# A minibinder against nitrogen regulatory protein P-II

The binder covered a surface of nitrogen regulatory protein P-II, from Pseudomonadota, made up of a short helix, a long stretch of loop and strand, and a neighbouring loop. Exposed hydrophobic side chains lay there among charged ones. The binder was a 90-residue miniprotein, and each candidate was made from the current lead and compared with it. All structures and changes in binding were computed rather than measured.

Target sequence: MTTPATKISIVAERFLLPQIERVLEAERVSGYSIFPGGGKGAHGIHPVDGASLVREFSIVKLEAVILDRPAAERIAEALARESFQRHSGIVWLESVEVVRAEKF

Starting binder: GVDFWENEALLKQLVSLAKAKAEELLGKKIKEPLIYIRQYKDKDGNIMALVVVYPDKNSEEDYNFAILTYKFDEKTGKFTLVEDDYYTNN

Folding the sequences together gives this model.
């Protein structure tokens, strides 16, 4: 049996995670997955002063399945308005069907 | 133009400044940070650096970091902090 839902997908600078998570949690999102972005910056990883590691980019992808479509829309609007104005980020929504496993 | 990544002295200056400021903002000594740097130009054409400092290279997912914005002065070769912020999981 499948249930209609909305998948929210977010690609953003890694340091935006705390505020993205606060927006999701305010709408009572029950769970989400975070995937590290695989981009290698043009300059890679640089050791500096023997102890500091320096990189050019850190991007992540976050995905969540949300049953309440209006909540997903509020999250997307809030992120676009509040988090992505000064920093790189994109959010989109997809209609999906969720399959639930039955425990026996 | 200038490219911080091709100038070791500029990278060292920026890392030293960012590490010291992050210690101040986060209230702790930083030994082995992971530091993200992005060079960009603002709307006025100023050469800028966005710097994110994670105090421990093995714990960047701890939500404990500083976010620093520097303006680079081509005449003096120096970075000036113009904006700072931080996040801690307190």
């Amino acid at each position: 049996m499948t249930t209609p839902a909305t998948k929210i997908s977010i690609v953003a600078e890694r340091f935006l995670l705390p505020q993205i998570e606060r927006v999701l949690e305010a709408e009572r999102v029950s769970g989400y997955s975070i995937f590290p972005g695989g981009g290698k910056g043009a300059h890679g990883i640089h050791p500096v002063d023997g102890a500091s590691l320096v990189r050019e980019f850190s991007i992540v992808k976050l995905e969540a399945v949300i049953l309440d479509r209006p909540a997903a829309e509020r999250i997307a609007e809030a992120l676009a308005r509040e988090s992505f104005q000064r920093h790189s980020g994109i959010v989109w929504l997809e209609s999906v069907e969720v399959v639930r496993a039955e425990k026996f | 133009g200038v490219d911080f990544w091709e100038n070791e002295a500029l990278l060292k200056q920026l890392v030293s400044l960012a590490k010291a400021k992050a210690e101040e903002l986060l209230g702790k000594k930083i030994k082995e940070p992971l530091i993200y740097i992005r060079q960009y130009k603002d709307k006025d054409g100023n050469i800028m650096a966005l710097v994110v400092v994670y105090p421990d290279k093995n714990s960047e997912e701890d939500y404990n970091f500083a976010i620093l914005t520097y303006k680079f002065d081509e005449k003096t070769g120096k970075f000036t902090l113009v904006e700072d912020d931080y996040y801690t999981n307190n």

At the start, the binder's first strand paired with the target's backbone at Leu53 and Arg55, while its sheet covered target Phe15 and Pro18.

## Phe65→Met/Tyr86→Phe

With both mutations, the binder was predicted to underperform the starting design. Binder Phe65 had rested on target Phe15 and Pro18, whereas position 86 had no stable contact. No reliable complex emerged, leaving each mutation's share unknown.

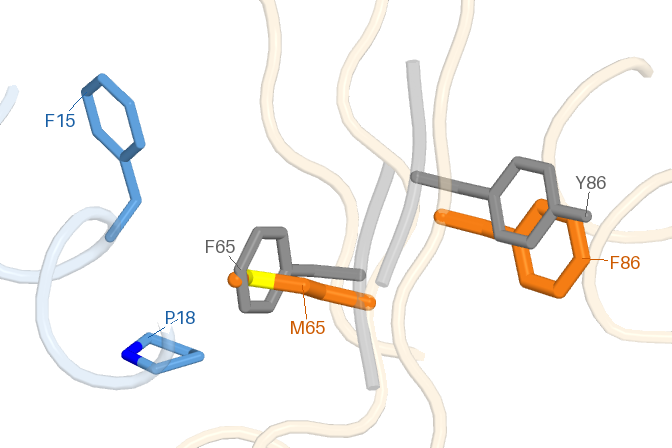
Phe65→Met/Tyr86→Phe near target Phe15 and Pro18, with old side chains gray, new ones orange and target residues blue. Each close-up shows one of several predicted models, with close polar atoms joined by dashes; the description keeps to bonds found in a majority of the models.

## Ile35→Tyr/Ile37→Val/Glu60→Gln/Tyr63→Asp

When these mutations were applied, predicted binding went down, and the binder could not be placed with confidence. Its two isoleucines had supplied the strand pairing, Glu60 a salt bridge to target Arg14, and Tyr63 contacts with target Leu17, Pro18 and Glu21. Disturbing any of these could have been responsible.

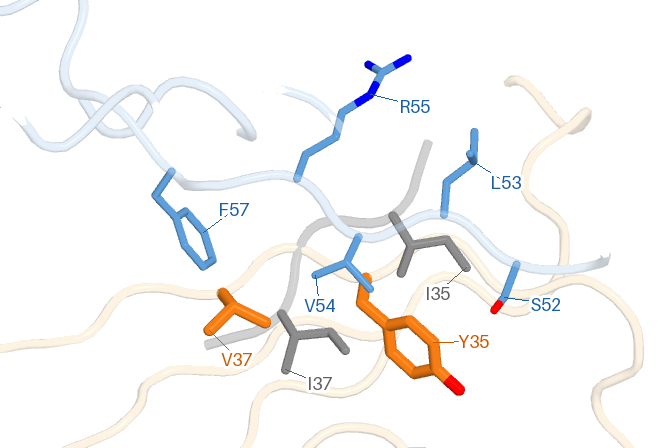
Ile35→Tyr/Ile37→Val beside target Ser52 to Arg55 and Phe57.

## Leu34→Tyr

With Leu34→Tyr present, the modelled hold tightened greatly. The leucine had lain against target Leu53 and Arg55; the tyrosine met target Ile45 and Ser52 in a shifted pose. Binder Trp5 lost several contacts but joined Leu11 on target Leu53, and binder Glu8 gained a hydrogen bond to target His46. The larger ring probably favored a better seating of the whole interface. This candidate became the current lead.

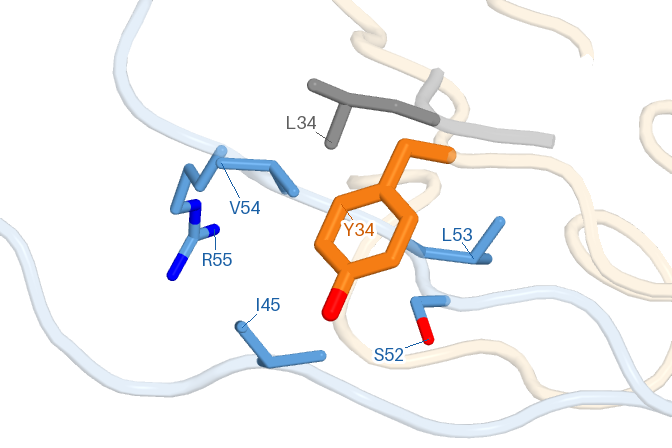
Leu34→Tyr among target Ile45 and Ser52 to Arg55.

## Gly27→Lys/Tyr34→Leu/Glu61→Pro/Asn64→Asp

This combination seemed to hurt predicted binding badly and gave no dependable pose. It removed the binder's new tyrosine and put proline, which lacks a backbone hydrogen-bond donor, into a helix near target Arg14. Either was a plausible cost, although the other two mutations, at sites without stable contacts, could not be cleared.

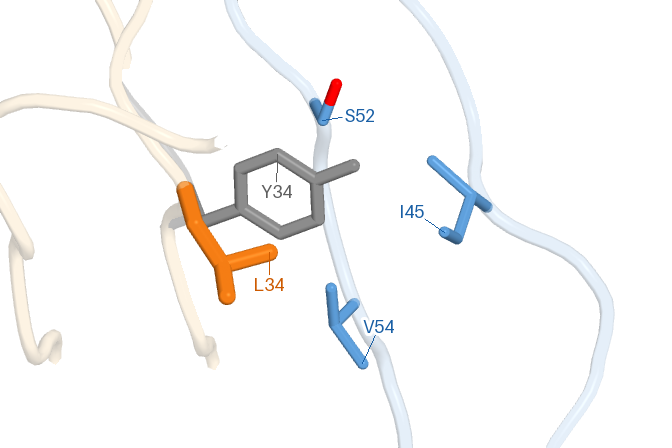
Tyr34→Leu, overlaid on the earlier pose, with target Ile45, Ser52 and Val54.

## Tyr36→Lys/Phe65→Gln

Assessed together, these mutations outperformed the current lead in prediction. Binder Tyr36 had spanned target Val54, Glu56 and Phe57; lysine kept only Phe57, and binder Tyr34 moved onto Val54. Binder Gln65 gave up target Pro18 but stayed against target Phe15 and hydrogen-bonded to its backbone. An amide can both cover a surface and satisfy a polar group, which may have helped, but neither mutation was tested alone. Both were carried forward.

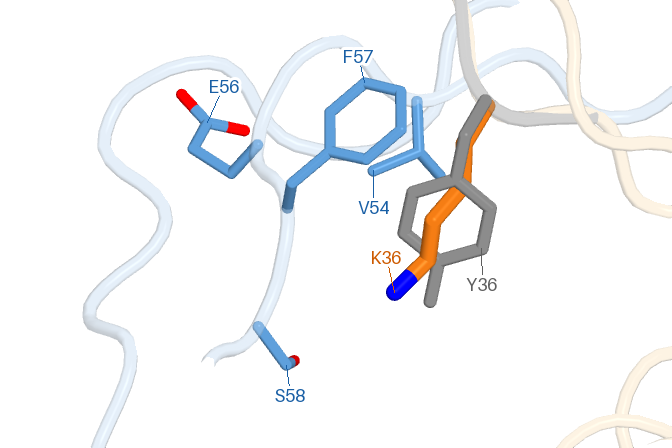
Tyr36→Lys beside target Val54, Glu56, Phe57 and Ser58.

## Asp73→Ser

When Asp73→Ser was applied, computed binding stayed flat. Neither side chain engaged the target consistently, and the current lead was retained.

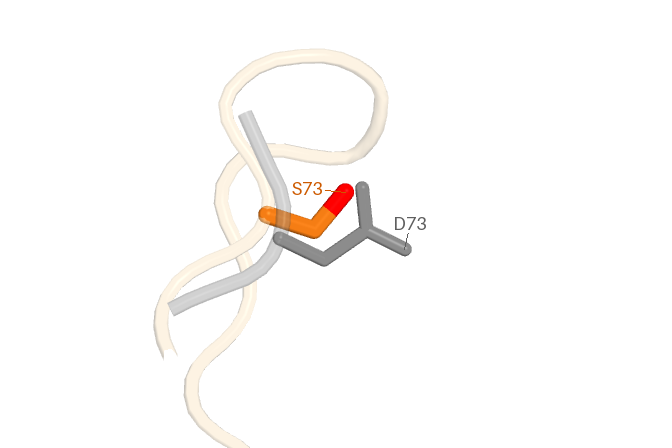
Asp73→Ser, with no target residue close enough to be drawn.

## Glu32→Lys

With Glu32→Lys in place, the predicted hold was about the same. Both residues merely grazed target Gly50, so the reversed charge apparently had little to act on. It was not adopted.

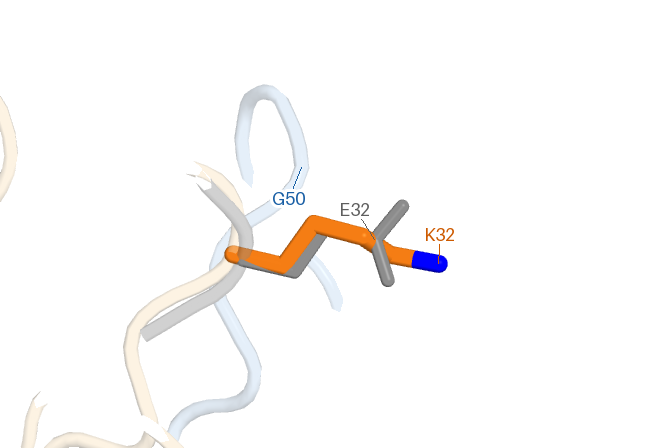
Glu32→Lys near target Gly50.

## Asn58→Glu

Asn58→Glu seemed not to matter for predicted binding and was set aside. This position in the binder's second helix had no lasting target contact before or after.

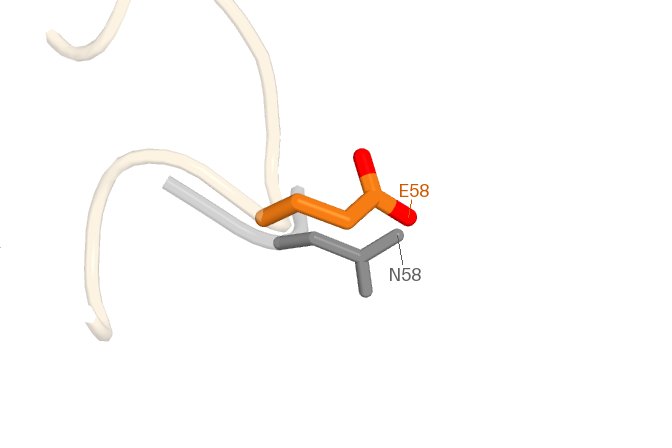
Asn58→Glu, with no target residue in drawing range.

## Arg38→Met/Gln65→Tyr

This candidate fell far short of the current lead in predicted binding, with no trustworthy pose. Methionine could not replace the salt bridge from binder Arg38 to target Glu13, and tyrosine displaced the amide that had bonded to the backbone of target Phe15. Either loss may have mattered.

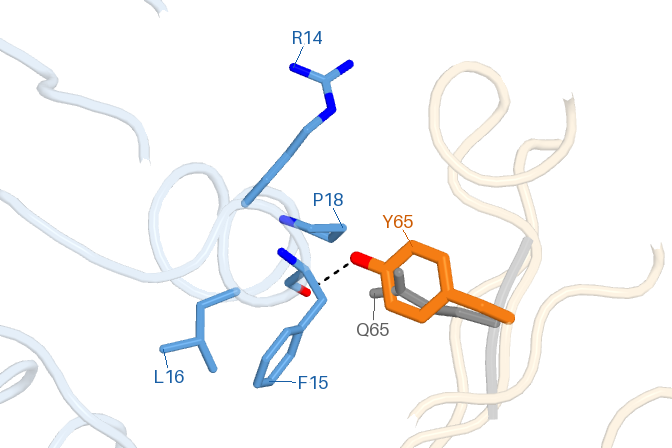
Gln65→Tyr beside target Arg14, Phe15, Leu16 and Pro18.

## Val52→Ala/Ser59→Ala/Tyr63→Asn/Asp73→Ser

Once these mutations were applied, predicted binding went up. Binder Tyr63 had spread over target Arg14, Phe15, Leu17 and Pro18; the smaller asparagine kept Pro18 and hydrogen-bonded to the backbone of Arg14. Binder position 52 left target Phe15 and only brushed Phe57, while positions 59 and 73 still had no stable partner.

Nearby, binder Glu60 lost its salt bridge to target Arg14 but gained a hydrogen bond to target Ser58, and the backbones of binder Glu60 and Glu61 both bonded to Arg14. Smaller side chains may have let this network form, though no single mutation could be credited. All four entered the current lead.

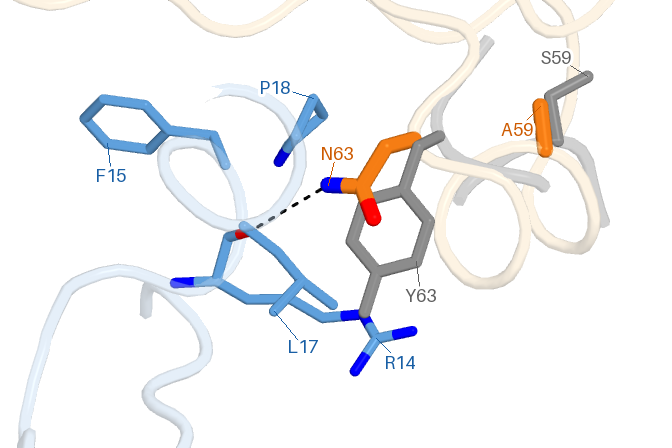
Tyr63→Asn/Ser59→Ala near target Arg14, Phe15, Leu17 and Pro18.

## Ala52→Val/Asn63→His/Gln65→Phe/Ser73→Asp

With this set present, the modelled hold loosened. Binder Val52 and Phe65 again covered target Phe15, and binder His63 reached target Leu17, Pro18 and Glu21. However, the bonds from binder positions 63 and 65 to the target's backbone vanished, as did those from the backbones of binder Glu60 and Glu61 to target Arg14. The added packing apparently did not repay the lost hydrogen bonds.

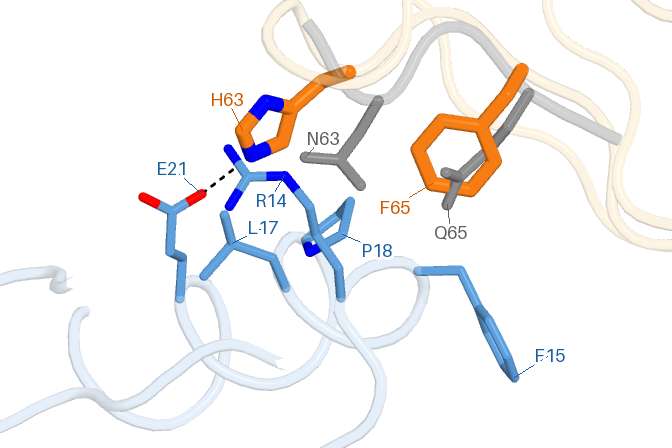
Asn63→His/Gln65→Phe beside target Arg14, Phe15, Leu17, Pro18 and Glu21.

## Trp5→Phe/Leu11→Ile/Ile37→Val/Gln65→Leu

These mutations seemed to harm predicted binding severely, and the pose shifted. Binder Trp5 had covered target Leu53, Val54 and Arg55, but phenylalanine reached only Leu53, which binder Ile11 and Val37 also still touched. Binder Leu65 lost hold of target Phe15, and the binder's first helix lost contacts with target His46, Val48 and Asp49. Conservative hydrophobic exchanges thus came with widespread losses, which could not be traced to one mutation.

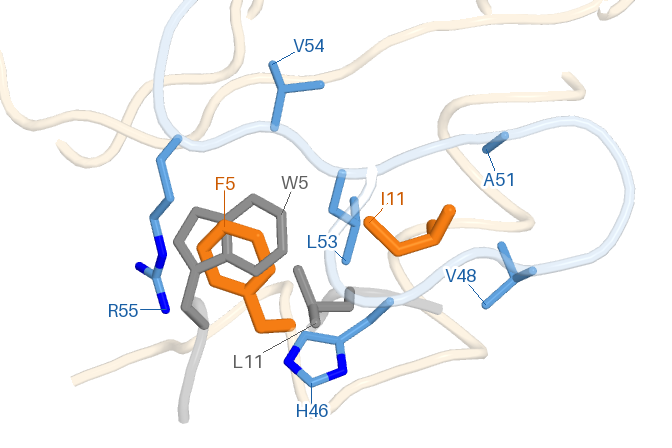
Trp5→Phe/Leu11→Ile near target His46, Val48, Ala51 and Leu53 to Arg55.

## Glu60→Tyr

Assessed alone, Glu60→Tyr left the binder well below the current lead in prediction. Tyrosine kept the same kinds of contact with target Arg14 and Ser58, although binder Asn63 lost its bond to the Arg14 backbone. The contacts explained the size of the drop only partly; losing a negative charge beside the arginine may have contributed.

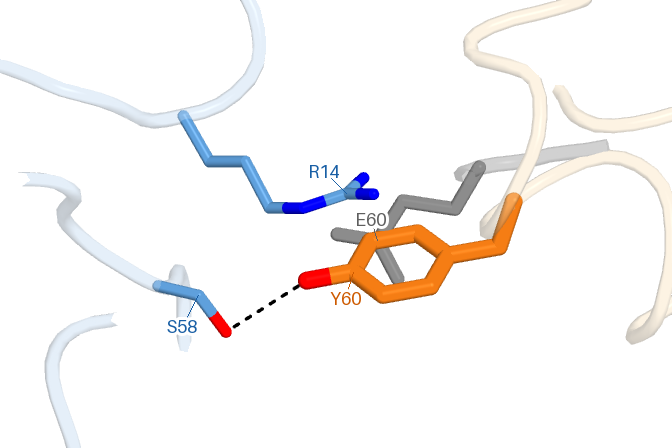
Glu60→Tyr with target Arg14 and Ser58.

## Glu32→Gly/Lys36→Gly/Glu61→Ser/Asn63→Arg

When this set was applied, predicted binding fell steeply and no convincing complex remained. Binder position 36 lost the side chain that had engaged target Phe57 and Ser58, and position 63 traded its hydrogen-bonding amide for a positive charge near target Arg14. Repulsion and a more flexible strand were both possible causes.

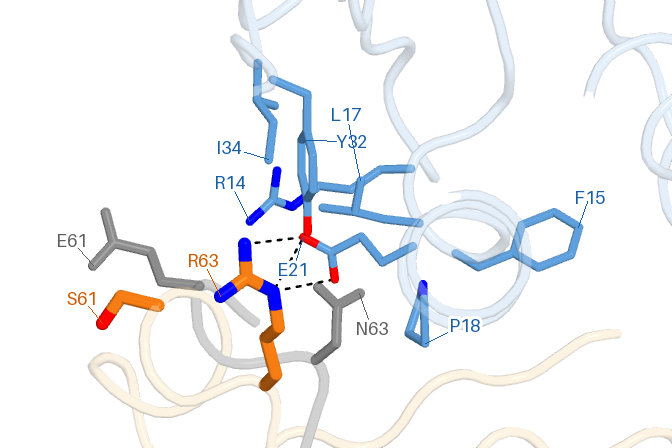
Asn63→Arg/Glu61→Ser near target Arg14, Phe15, Leu17, Pro18 and Glu21.

## Lys36→Gly

With only Lys36→Gly present, the predicted hold loosened. The lysine had lain along target Phe57 and by now also hydrogen-bonded to target Ser58; glycine scarcely reached target Val54 and Phe57. The side chain therefore appeared useful, though its removal cost less than the preceding combination.

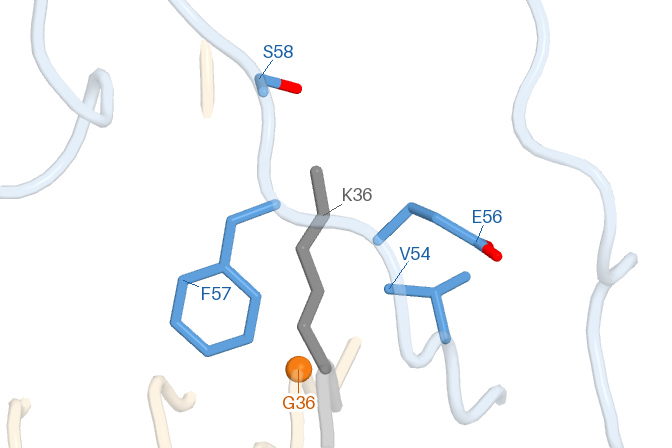
Lys36→Gly beside target Val54, Glu56, Phe57 and Ser58.

## Tyr87→His

Tyr87→His seemed to make little difference to computed binding. Either ring rested on target Pro18, suggesting that a flat face sufficed. The current lead kept its tyrosine.

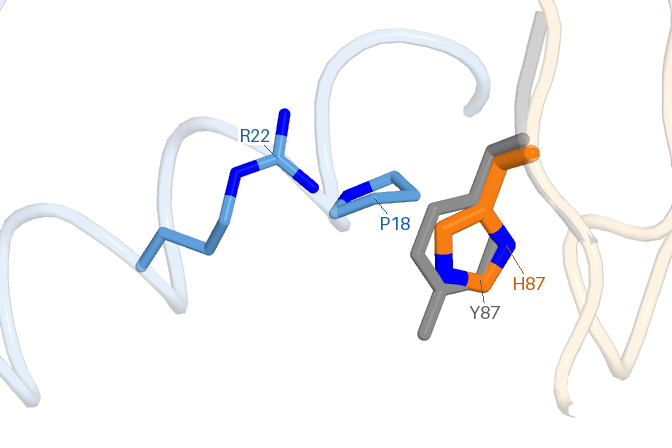
Tyr87→His near target Pro18 and Arg22.

## Glu8→Gln

On assessment, Glu8→Gln performed like the current lead in prediction and was not adopted. The amide preserved the hydrogen bond to target His46, which apparently needed no charge.

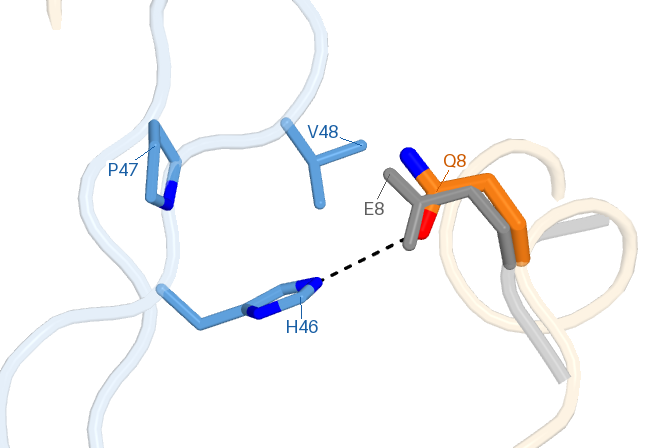
Glu8→Gln beside target His46, Pro47 and Val48.

## Glu60→Leu

When Glu60→Leu was applied, predicted binding dropped sharply and the pose became unreliable. Leucine offered neither a side-chain hydrogen bond to target Ser58 nor a charge to complement target Arg14. Together with the tyrosine result, this suggested a preference for the carboxylate.

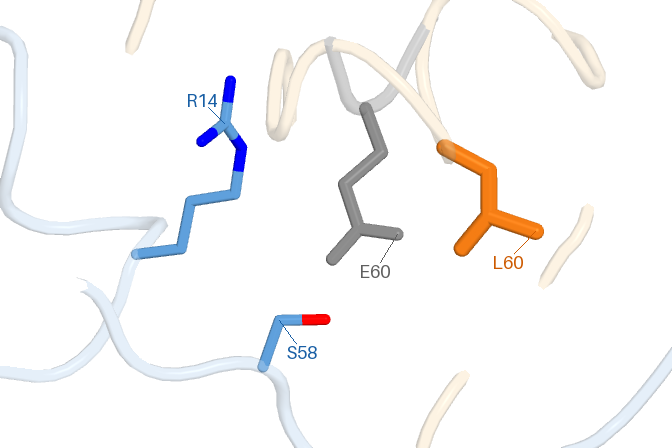
Glu60→Leu, overlaid on the earlier pose, with target Arg14 and Ser58.

## Lys12→Met/Leu50→Ser

With both mutations present, the expected hold loosened greatly, and no pose could be trusted. Binder Lys12 had lain against target Val48 and Asp49, and binder Leu50 had contacted target Phe15, Phe57 and His87. A small polar serine would fill that aromatic pocket poorly, but its effect was not separated from the methionine's.

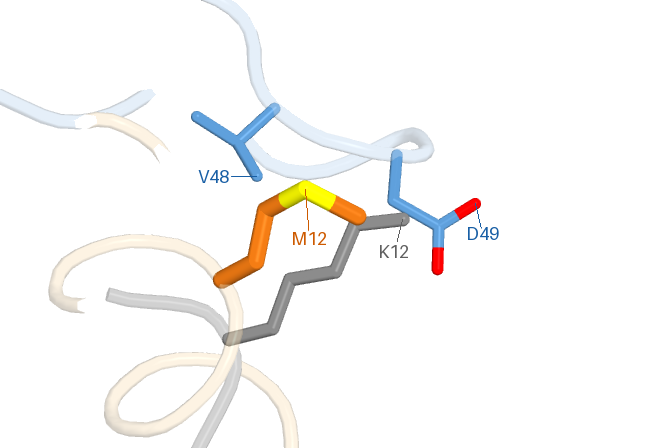
Lys12→Met beside target Val48 and Asp49.

## What the target wants from a binder

The best design carried Leu34→Tyr/Tyr36→Lys/Val52→Ala/Ser59→Ala/Tyr63→Asn/Phe65→Gln/Asp73→Ser. It was predicted to bind far better than the start, with a confidently modelled interface.

Final binder: GVDFWENEALLKQLVSLAKAKAEELLGKKIKEPYIKIRQYKDKDGNIMALVAVYPDKNAEEDNNQAILTYKFSEKTGKFTLVEDDYYTNN

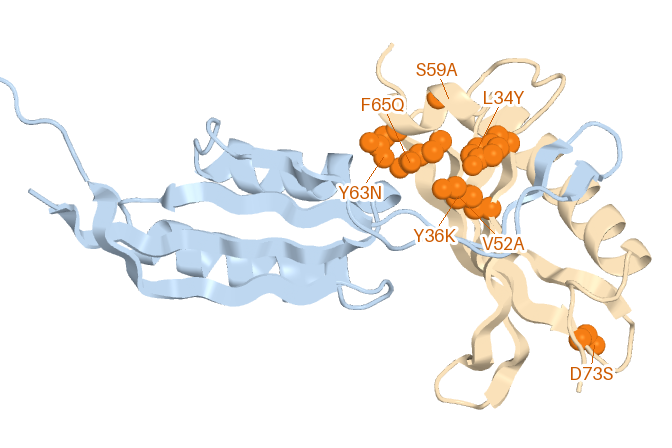
The final complex, with the target pale blue, the binder pale orange and side chains differing from the start as orange spheres.

The predictions favored a binder strand paired, through positions 33, 35 and 37, with the target's backbone at Ser52 and Val54. Along that strand, single mutations supported tyrosine over leucine at 34 and lysine over glycine at 36. Binder Trp5, Leu11 and Val15 supplied hydrophobic cover for target Leu53, binder Leu50 filled the pocket by target Phe15 and Phe57, and binder Arg38 paired with target Glu13, although none of these was tested alone.

At the target's helix, the predictions favored polar recognition: glutamate at binder position 60 and, on the evidence of combined mutations, amides at 63 and 65 that reached the backbone of target Arg14 and Phe15. Binder position 8 accepted acid or amide, 87 accepted either ring tried, and 32, 58 and 73 tolerated changes of charge. The changes to avoid were replacing Glu60 with a hydrophobic or aromatic residue, stripping the side chain from position 36, and trading the hydrogen bonds around target Arg14 for bulkier packing.